# Varying a minibinder against a pyrophosphokinase

The target is 2-amino-4-hydroxy-6-hydroxymethyldihydropteridine pyrophosphokinase from Bacteroidota.

Target sequence: MNQTYLLLGANLGKPLEQLAEARIQIEHHIGRLTKASGLYESEAWGLEDQPNFINQVIKVETILSPDDLLKQTQQIETNLGRVRHEKWGARLIDIDILYYNNSCINQENLTIPHPYIQERNFVLAPLAEIAADFEHPVLHKTNLVLFQNCKDSLSVNILK

Starting binder: MSEEQKIFYRLLDKYGNEISELLIKTRNEVKRRGYNVTKEEVRKGFREYLEENLPELSEEEIEILIKYFLVILVHSLPGFNFEEFEEN

A model of the two together, with the target as the first chain:
């Protein structure tokens, strides 16, 4: 049994509903959700009155290999992007693999840990909420320390 | 809402499937290249797709879509950060 942390992101249309559907598809095709962060909102960069971007980090138990996990996350992104609902318009749901056990993988189409975990508040805020003490296997710092050191100017706020 | 934003949301409503396809393909391509892409390469890809698949779009409409797509990608991809969105 493997442990993975996934970053979910949604914007455009109905992001809260999209995130909920993504979690359902992940449980169905990938594995059991064991932890979920709150939902974190950031404002669209430089655009007034844009729908906010919403992110969540989840921890999942899975029997899938890293390659099969990538394939399933990509399939879910594609399937949810193709759901026809006239009132939703364009949709983009993002599923990124942050960690897979303590593994370090560097393949053409797959890098684990995600190479940019340390760069963005919308990744680190939810990740530090549910995995503060988990140590990044390459940077050798906990997610809490990475969050405290993050220099991203885009702030995020937890939703209730 | 600005006139530009009204145009963007109208285009989003009208061409939702094409926009979703473009964003998904672009996100996957950026990740496949290990985030080794430039803003200009991404802009060119967006323009080529829009001209080929939505030939009815005006130049103004194309530029609005590209501007907003770049903003969406910055928030969609942790390693994708364009500091100069203000210019356009």
């Amino acid at each position: 049994m493997n442990q993975t942390y996934l970053l979910l992101g949604a914007n455009l249309g109905k992001p809260l509903e999209q995130l909920a559907e993504a979690r359902i598809q992940i449980e169905h095709h990938i594995g059991r959700l064991t932890k979920a962060s709150g939902l974190y909102e950031s404002e669209a960069w430089g655009l007034e009155d844009q729908p906010n971007f919403i992110n969540q980090v989840i921890k999942v138990e899975t029997i899938l290999s890293p390659d099969d996990l990538l394939k399933q996350t990509q399939q879910i992104e594609t399937n949810l992007g193709r759901v026809r609902h006239e009132k939703w318009g364009a949709r983009l749901i993002d599923i990124d693999i942050l960690y897979y056990n303590n593994s370090c993988i560097n393949q053409e189409n797959l890098t684990i840990p995600h190479p940019y975990i340390q760069e963005r508040n919308f990744v680190l805020a939810p990740l530090a909420e549910i995995a503060a003490d988990f140590e990044h296997p390459v940077l050798h710092k906990t997610n809490l320390v990475l969050f405290q050191n993050c220099k991203d100017s885009l702030s995020v706020n937890i939703l209730k | 809402m600005s006139e530009e934003q009204k145009i963007f949301y109208r285009l989003l409503d009208k061409y939702g499937n094409e926009i979703s396809e473009l964003l998904i393909k672009t996100r996957n391509e950026v990740k496949r290249r290990g985030y080794n892409v430039t803003k200009e390469e991404v802009r060119k890809g967006f323009r080529e797709y829009l001209e080929e698949n939505l030939p009815e779009l005006s130049e103004e409409e194309i530029e609005i879509l590209i501007k907003y797509f770049l903003v969406i990608l910055v928030h969609s991809l942790p390693g994708f950060n364009f500091e100069e969105f203000e210019e356009n």

None of these binders has been made or tested, so structures and outcomes alike are predictions.

## Round 1: G16→K + R27→K + V71→I

In the starting binder, our first template, G16 grazes target G89 and A90, R27 salt-bridges target E77, D94 and D96, and V71 meets target W45 and L47. Should swapping all three worry us?

No, predicted binding holds about level, and the template stays. Binder K27 still pairs with target D94 while binder K31 picks up target E77, perhaps preserving the charge match.

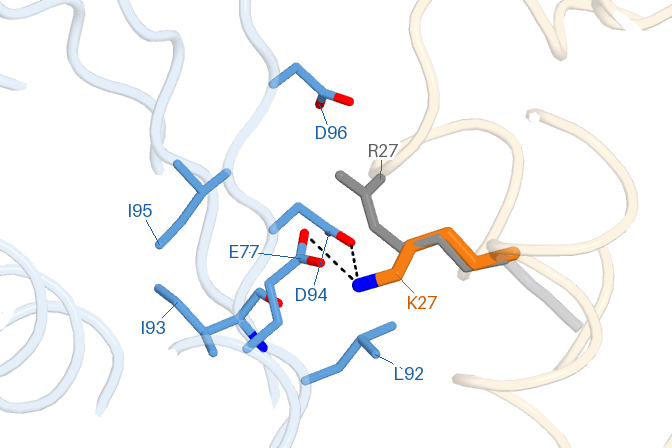
R27→K near target E77, D94 and D96, with the old side chain gray, the new orange and target residues blue. Dashes in these pictures mark polar contacts in a single prediction; the text counts only contacts that most of the models share.

## Round 2: G16→F

Binder G16 only brushes target G89 and A90. Is binding gained or reduced with phenylalanine?

Reduced, the prediction says. The ring settles against both residues, but binder Q5 and S20 lose hydrogen bonds to the target backbone. Its bulk may nudge the binder out of position.

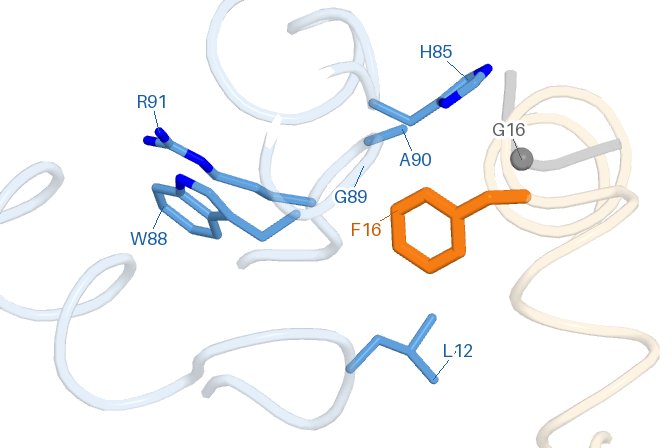
G16→F beside target G89, A90 and R91.

## Round 3: Q5→K

Binder Q5 hydrogen-bonds to the backbone of target E48. What does lysine do to binding strength?

Predicted strength is essentially unaffected, so the template stands. The lysine hardly reaches target E48, suggesting that this bond matters little.

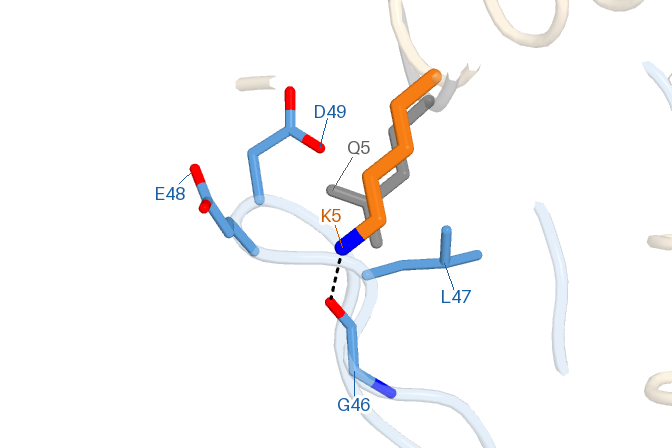
Q5→K near target E48 and D49.

## Round 4: R27→Y + P78→Q + G79→Y

Binder R27 pairs with the target's acidic cluster, P78 nestles against target H114, F122 and V123, and G79 skims target Y116. Might these swaps wreck binding?

Yes, it is predicted to worsen greatly. The new residues cannot be placed reliably, so blaming lost charge or lost nonpolar contact is conjecture.

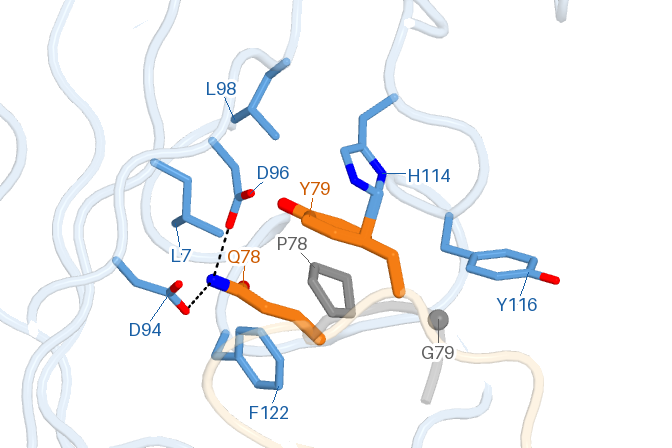
P78→Q + G79→Y with target H114, Y116 and F122.

## Round 5: L23→E + R27→D

Binder L23 rests on target L92, and R27 faces target E77, D94 and D96. Does binding rise or fall with acids here?

It is predicted to fall. No dependable bound arrangement emerges, though repulsion from the target's own acids is a plausible cause.

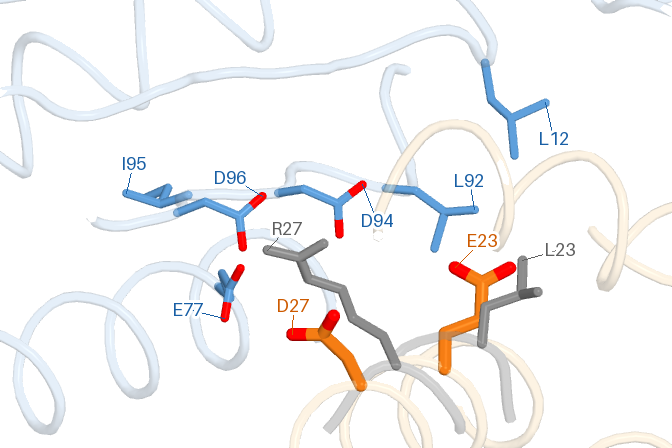
L23→E + R27→D with target L92, D94 and D96.

## Round 6: D13→E

Binder D13 scarcely reaches target E86. What is the impact of a longer acid?

Predicted binding strengthens, and this becomes the template. The glutamate has no stable target partner. Binder K31 gains a salt bridge to target E77 while binder Q5 loses its hydrogen bond, so the contacts offer no clear explanation.

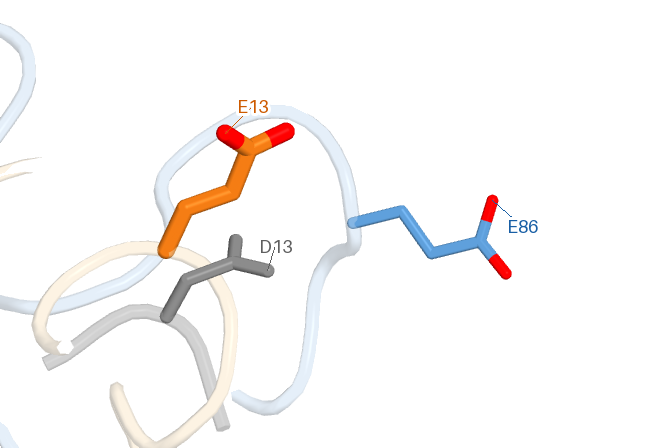
D13→E near target E86.

## Round 7: I24→Q

Binder I24 lies against target G81. Is a polar replacement cause for concern?

Yes, modelled binding weakens. Glutamine reaches target E77 and bonds to the backbone of target I93, a bond that binder R27 loses. Binder L23 also leaves target L92, so the newcomer may be unsettling its neighbours.

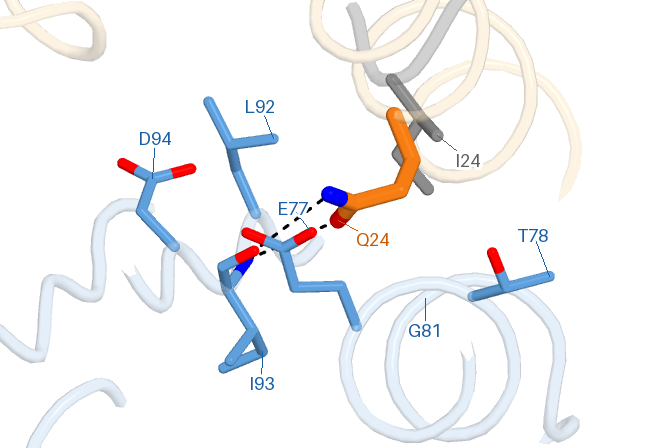
I24→Q among target E77, G81 and I93.

## Round 8: G16→P + S76→I

Binder G16 skims target G89 and A90, while S76 hydrogen-bonds to target D94. Do we gain binding or lose it?

Neither, by prediction, and the template stays. Proline sits closer against the same pair, and isoleucine meets target G9, L92 and D94. Added packing may offset the missing hydrogen bond.

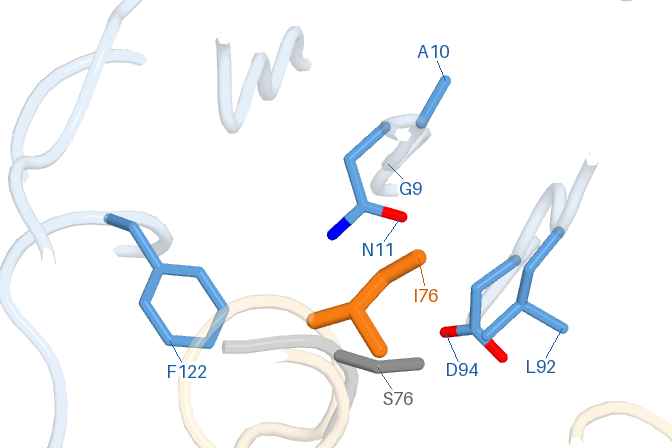
S76→I beside target G9, L92 and D94.

## Round 9: I72→A

Binder I72 fits against target L12 and F53. How does alanine affect binding strength?

Computed strength drops sharply. Alanine only grazes target N11 and F53, probably leaving a hydrophobic patch unfilled.

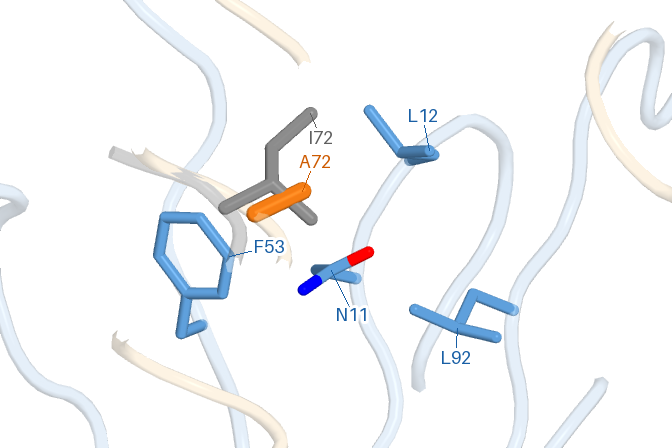
I72→A facing target N11, L12 and F53.

## Round 10: F8→Y + G34→K + F82→P

Binder F8 brushes target P51, G34 brushes target Y116, and F82 has no lasting target contact. Should we fear for binding?

No, it is predicted to improve, and all three swaps enter the template. Lysine hydrogen-bonds to target N106 and the Q107 backbone and lies along target E108. Proline meets target W45, R120 and L154, while tyrosine remains peripheral. The two loop swaps look likeliest to help, but neither is tried alone.

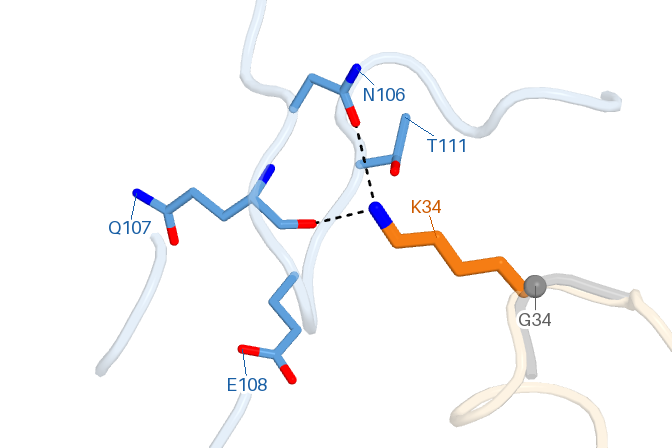
G34→K beside target N106, Q107 and E108.

## Round 11: N28→R + F80→L

Binder N28 has no steady partner, and F80 makes a backbone hydrogen bond to target R120. Is binding gained or reduced?

Gained, in the prediction, and both swaps are carried forward. Arginine salt-bridges target E77 and hydrogen-bonds to target T78 and the Q74 backbone, while leucine just skims target R120. A long cation plausibly suits this helix, though its share is not isolated.

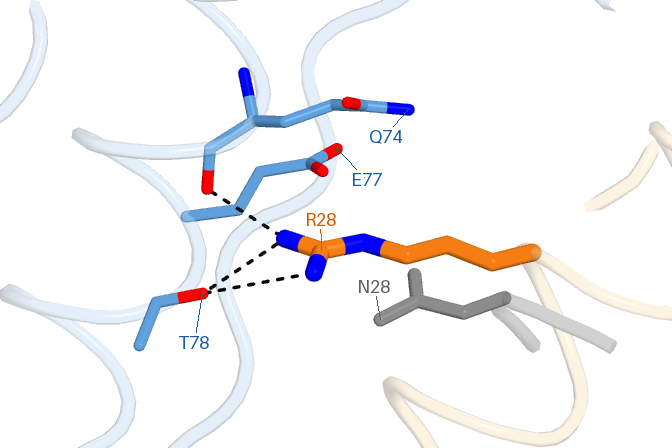
N28→R facing target Q74, E77 and T78.

## Round 12: Y9→Q + V71→Y + I72→D

Binder Y9 engages target D49 and P51, V71 touches target A44, and I72 covers target L12 and F53. What happens to binding strength?

It is predicted to decrease. Glutamine retains little contact, and aspartate bonds to target N11 but puts charge against target F53. The new tyrosine spreads over target W45, L47, Q50 and F53, possibly cushioning the loss of isoleucine.

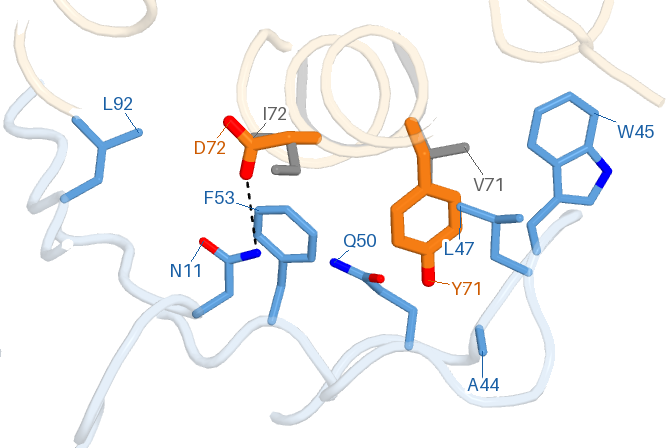
V71→Y + I72→D among target N11, W45 and F53.

## Round 13: S20→T + P78→W

Binder S20 bonds to the target backbone at G81 and R91, and P78 sits against target H114, Y116, F122 and V123. Could these swaps spoil binding?

They seem to leave predicted binding alone, and neither is kept. Threonine retains the bond to target R91, and tryptophan extends to target L7, D96 and L98. Binder I72 slips off target F53, however, so gains and losses may cancel.

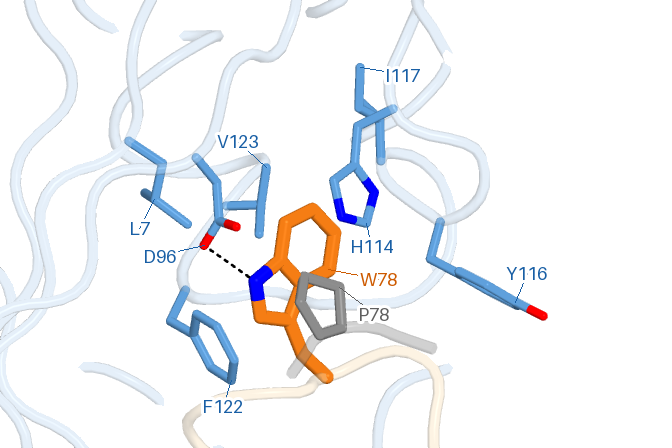
P78→W among target L7, D96, H114 and F122.

## Round 14: K34→L + V74→D

Binder K34 engages target Q107, E108 and T111, while the backbone of binder V74 bonds to target R120. Does binding tighten or loosen?

It is predicted to loosen greatly. Leucine trades those contacts for a backbone bond to target Y116, and aspartate hardly reaches target R120. Either disruption could be responsible.

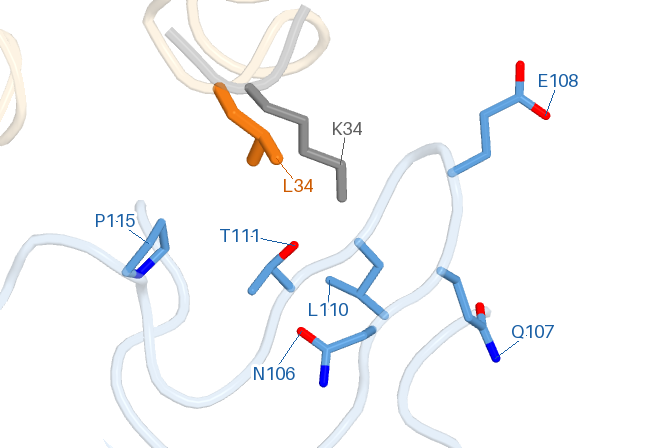
K34→L near target Q107, E108 and T111.

## Round 15: E13→F + P78→R + E87→F

Binder E13 grazes target W88 and G89, P78 occupies the patch around target F122, and E87 has no stable partner. What impact do you expect?

Modelled binding falls steeply. Binder F13 meets target E86 and K87, and binder F87 stays unengaged. The arginine lands beside target R120, making charge repulsion a reasonable suspect.

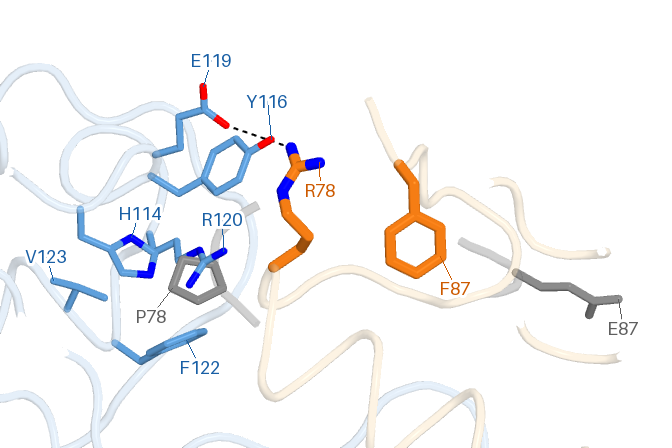
P78→R + E87→F with target Y116, R120 and F122.

## Round 16: R27→H + Y35→L + H75→I

Binder R27 bridges the target's acids, Y35 holds target H114 and Y116, and H75 contacts target A44, F53 and L154. Should we be uneasy?

Yes, predicted binding is far weaker. Histidine makes none of arginine's salt bridges, leucine loses target H114, and isoleucine shifts to target S42 and F53. All three may contribute.

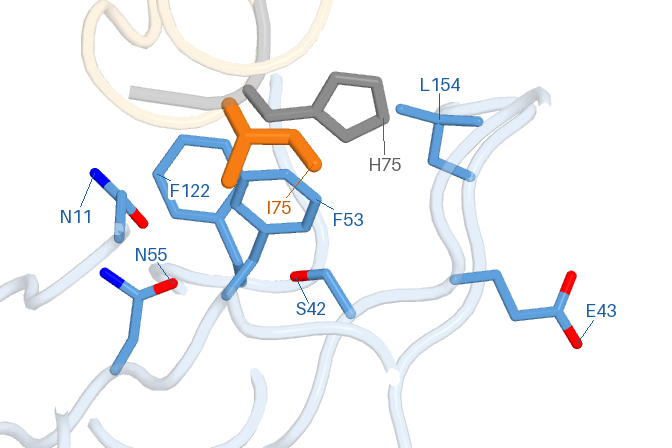
H75→I near target S42, F53 and L154.

## Round 17: Y35→W + G79→I

Binder Y35 hydrogen-bonds to target H114 and leans on target Y116, which binder G79 brushes. Is binding gained or reduced?

Greatly reduced, by prediction. Tryptophan covers target H114, P115 and Y116 without the hydrogen bond, and isoleucine finds no partner. Binder P78 and P82 lose target F122 and R120 respectively, hinting that their loop needs glycine's flexibility.

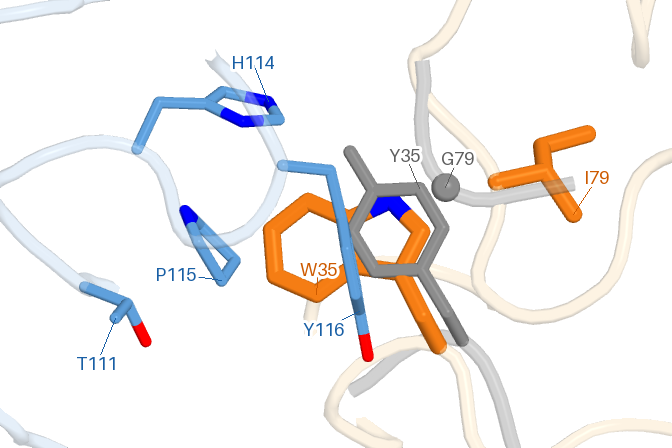
Y35→W + G79→I with target H114, P115 and Y116.

## Round 18: K34→R + L77→K

Binder K34 contacts target Q107, E108 and T111, and L77 lightly touches target R120 and F122. How does binding strength respond?

Computed strength decreases sharply. Arginine bonds to target N106, Q107 and T111, and the new lysine salt-bridges target D96. Although binder L12 parts from target L12, the contacts do not explain so large a drop.

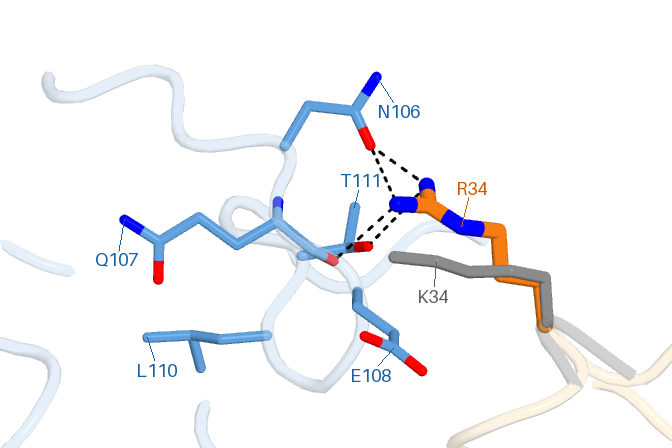
K34→R beside target N106, Q107 and T111.

## The resulting design

The best design overall is the template from round 11, carrying F8→Y + D13→E + N28→R + G34→K + F80→L + F82→P. It is predicted to bind far better than the start.

Final binder: MSEEQKIYYRLLEKYGNEISELLIKTRREVKRRKYNVTKEEVRKGFREYLEENLPELSEEEIEILIKYFLVILVHSLPGLNPEEFEEN

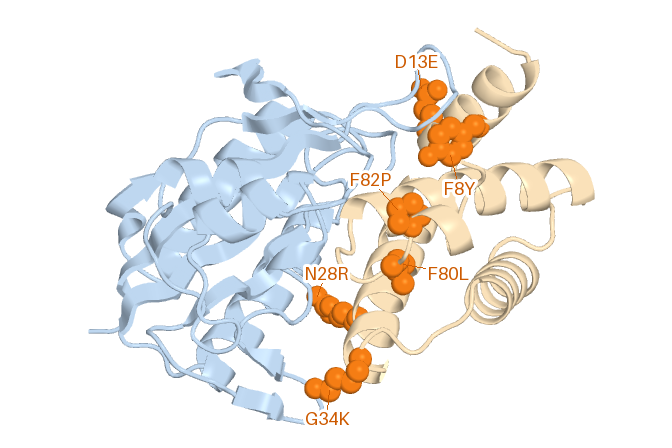
The final complex, with the target pale blue, the binder pale orange and side chains that differ from the start as orange spheres.

## What does this target want?

The predictions favor a substantial hydrophobic side chain at binder position 72, against target L12 and F53. They also favor cations at binder positions 27, 28 and 31, facing target E77, D94 and D96, although that evidence comes from combined swaps and contacts. Nearby, binder L23 and I24 supply nonpolar cover for target L92.

In the binder's loops, the favored arrangement has K34 hydrogen-bonding around target Q107, Y35 bonding to target H114, and nonpolar P78 against target F122, where tryptophan also appears tolerated. Binder H75 and P82 extend the interface to target L154 and R120 respectively, while binder E13 is preferred for unclear reasons.

Single swaps argue against shrinking binder I72, or placing glutamine at 24 or phenylalanine at 16. Combined swaps caution, less specifically, against removing the cation at binder position 27, adding acids at 23, 72 or 74, adding cations at 77 or 78, and enlarging G79. Extra contacts alone do not reliably improve predicted binding.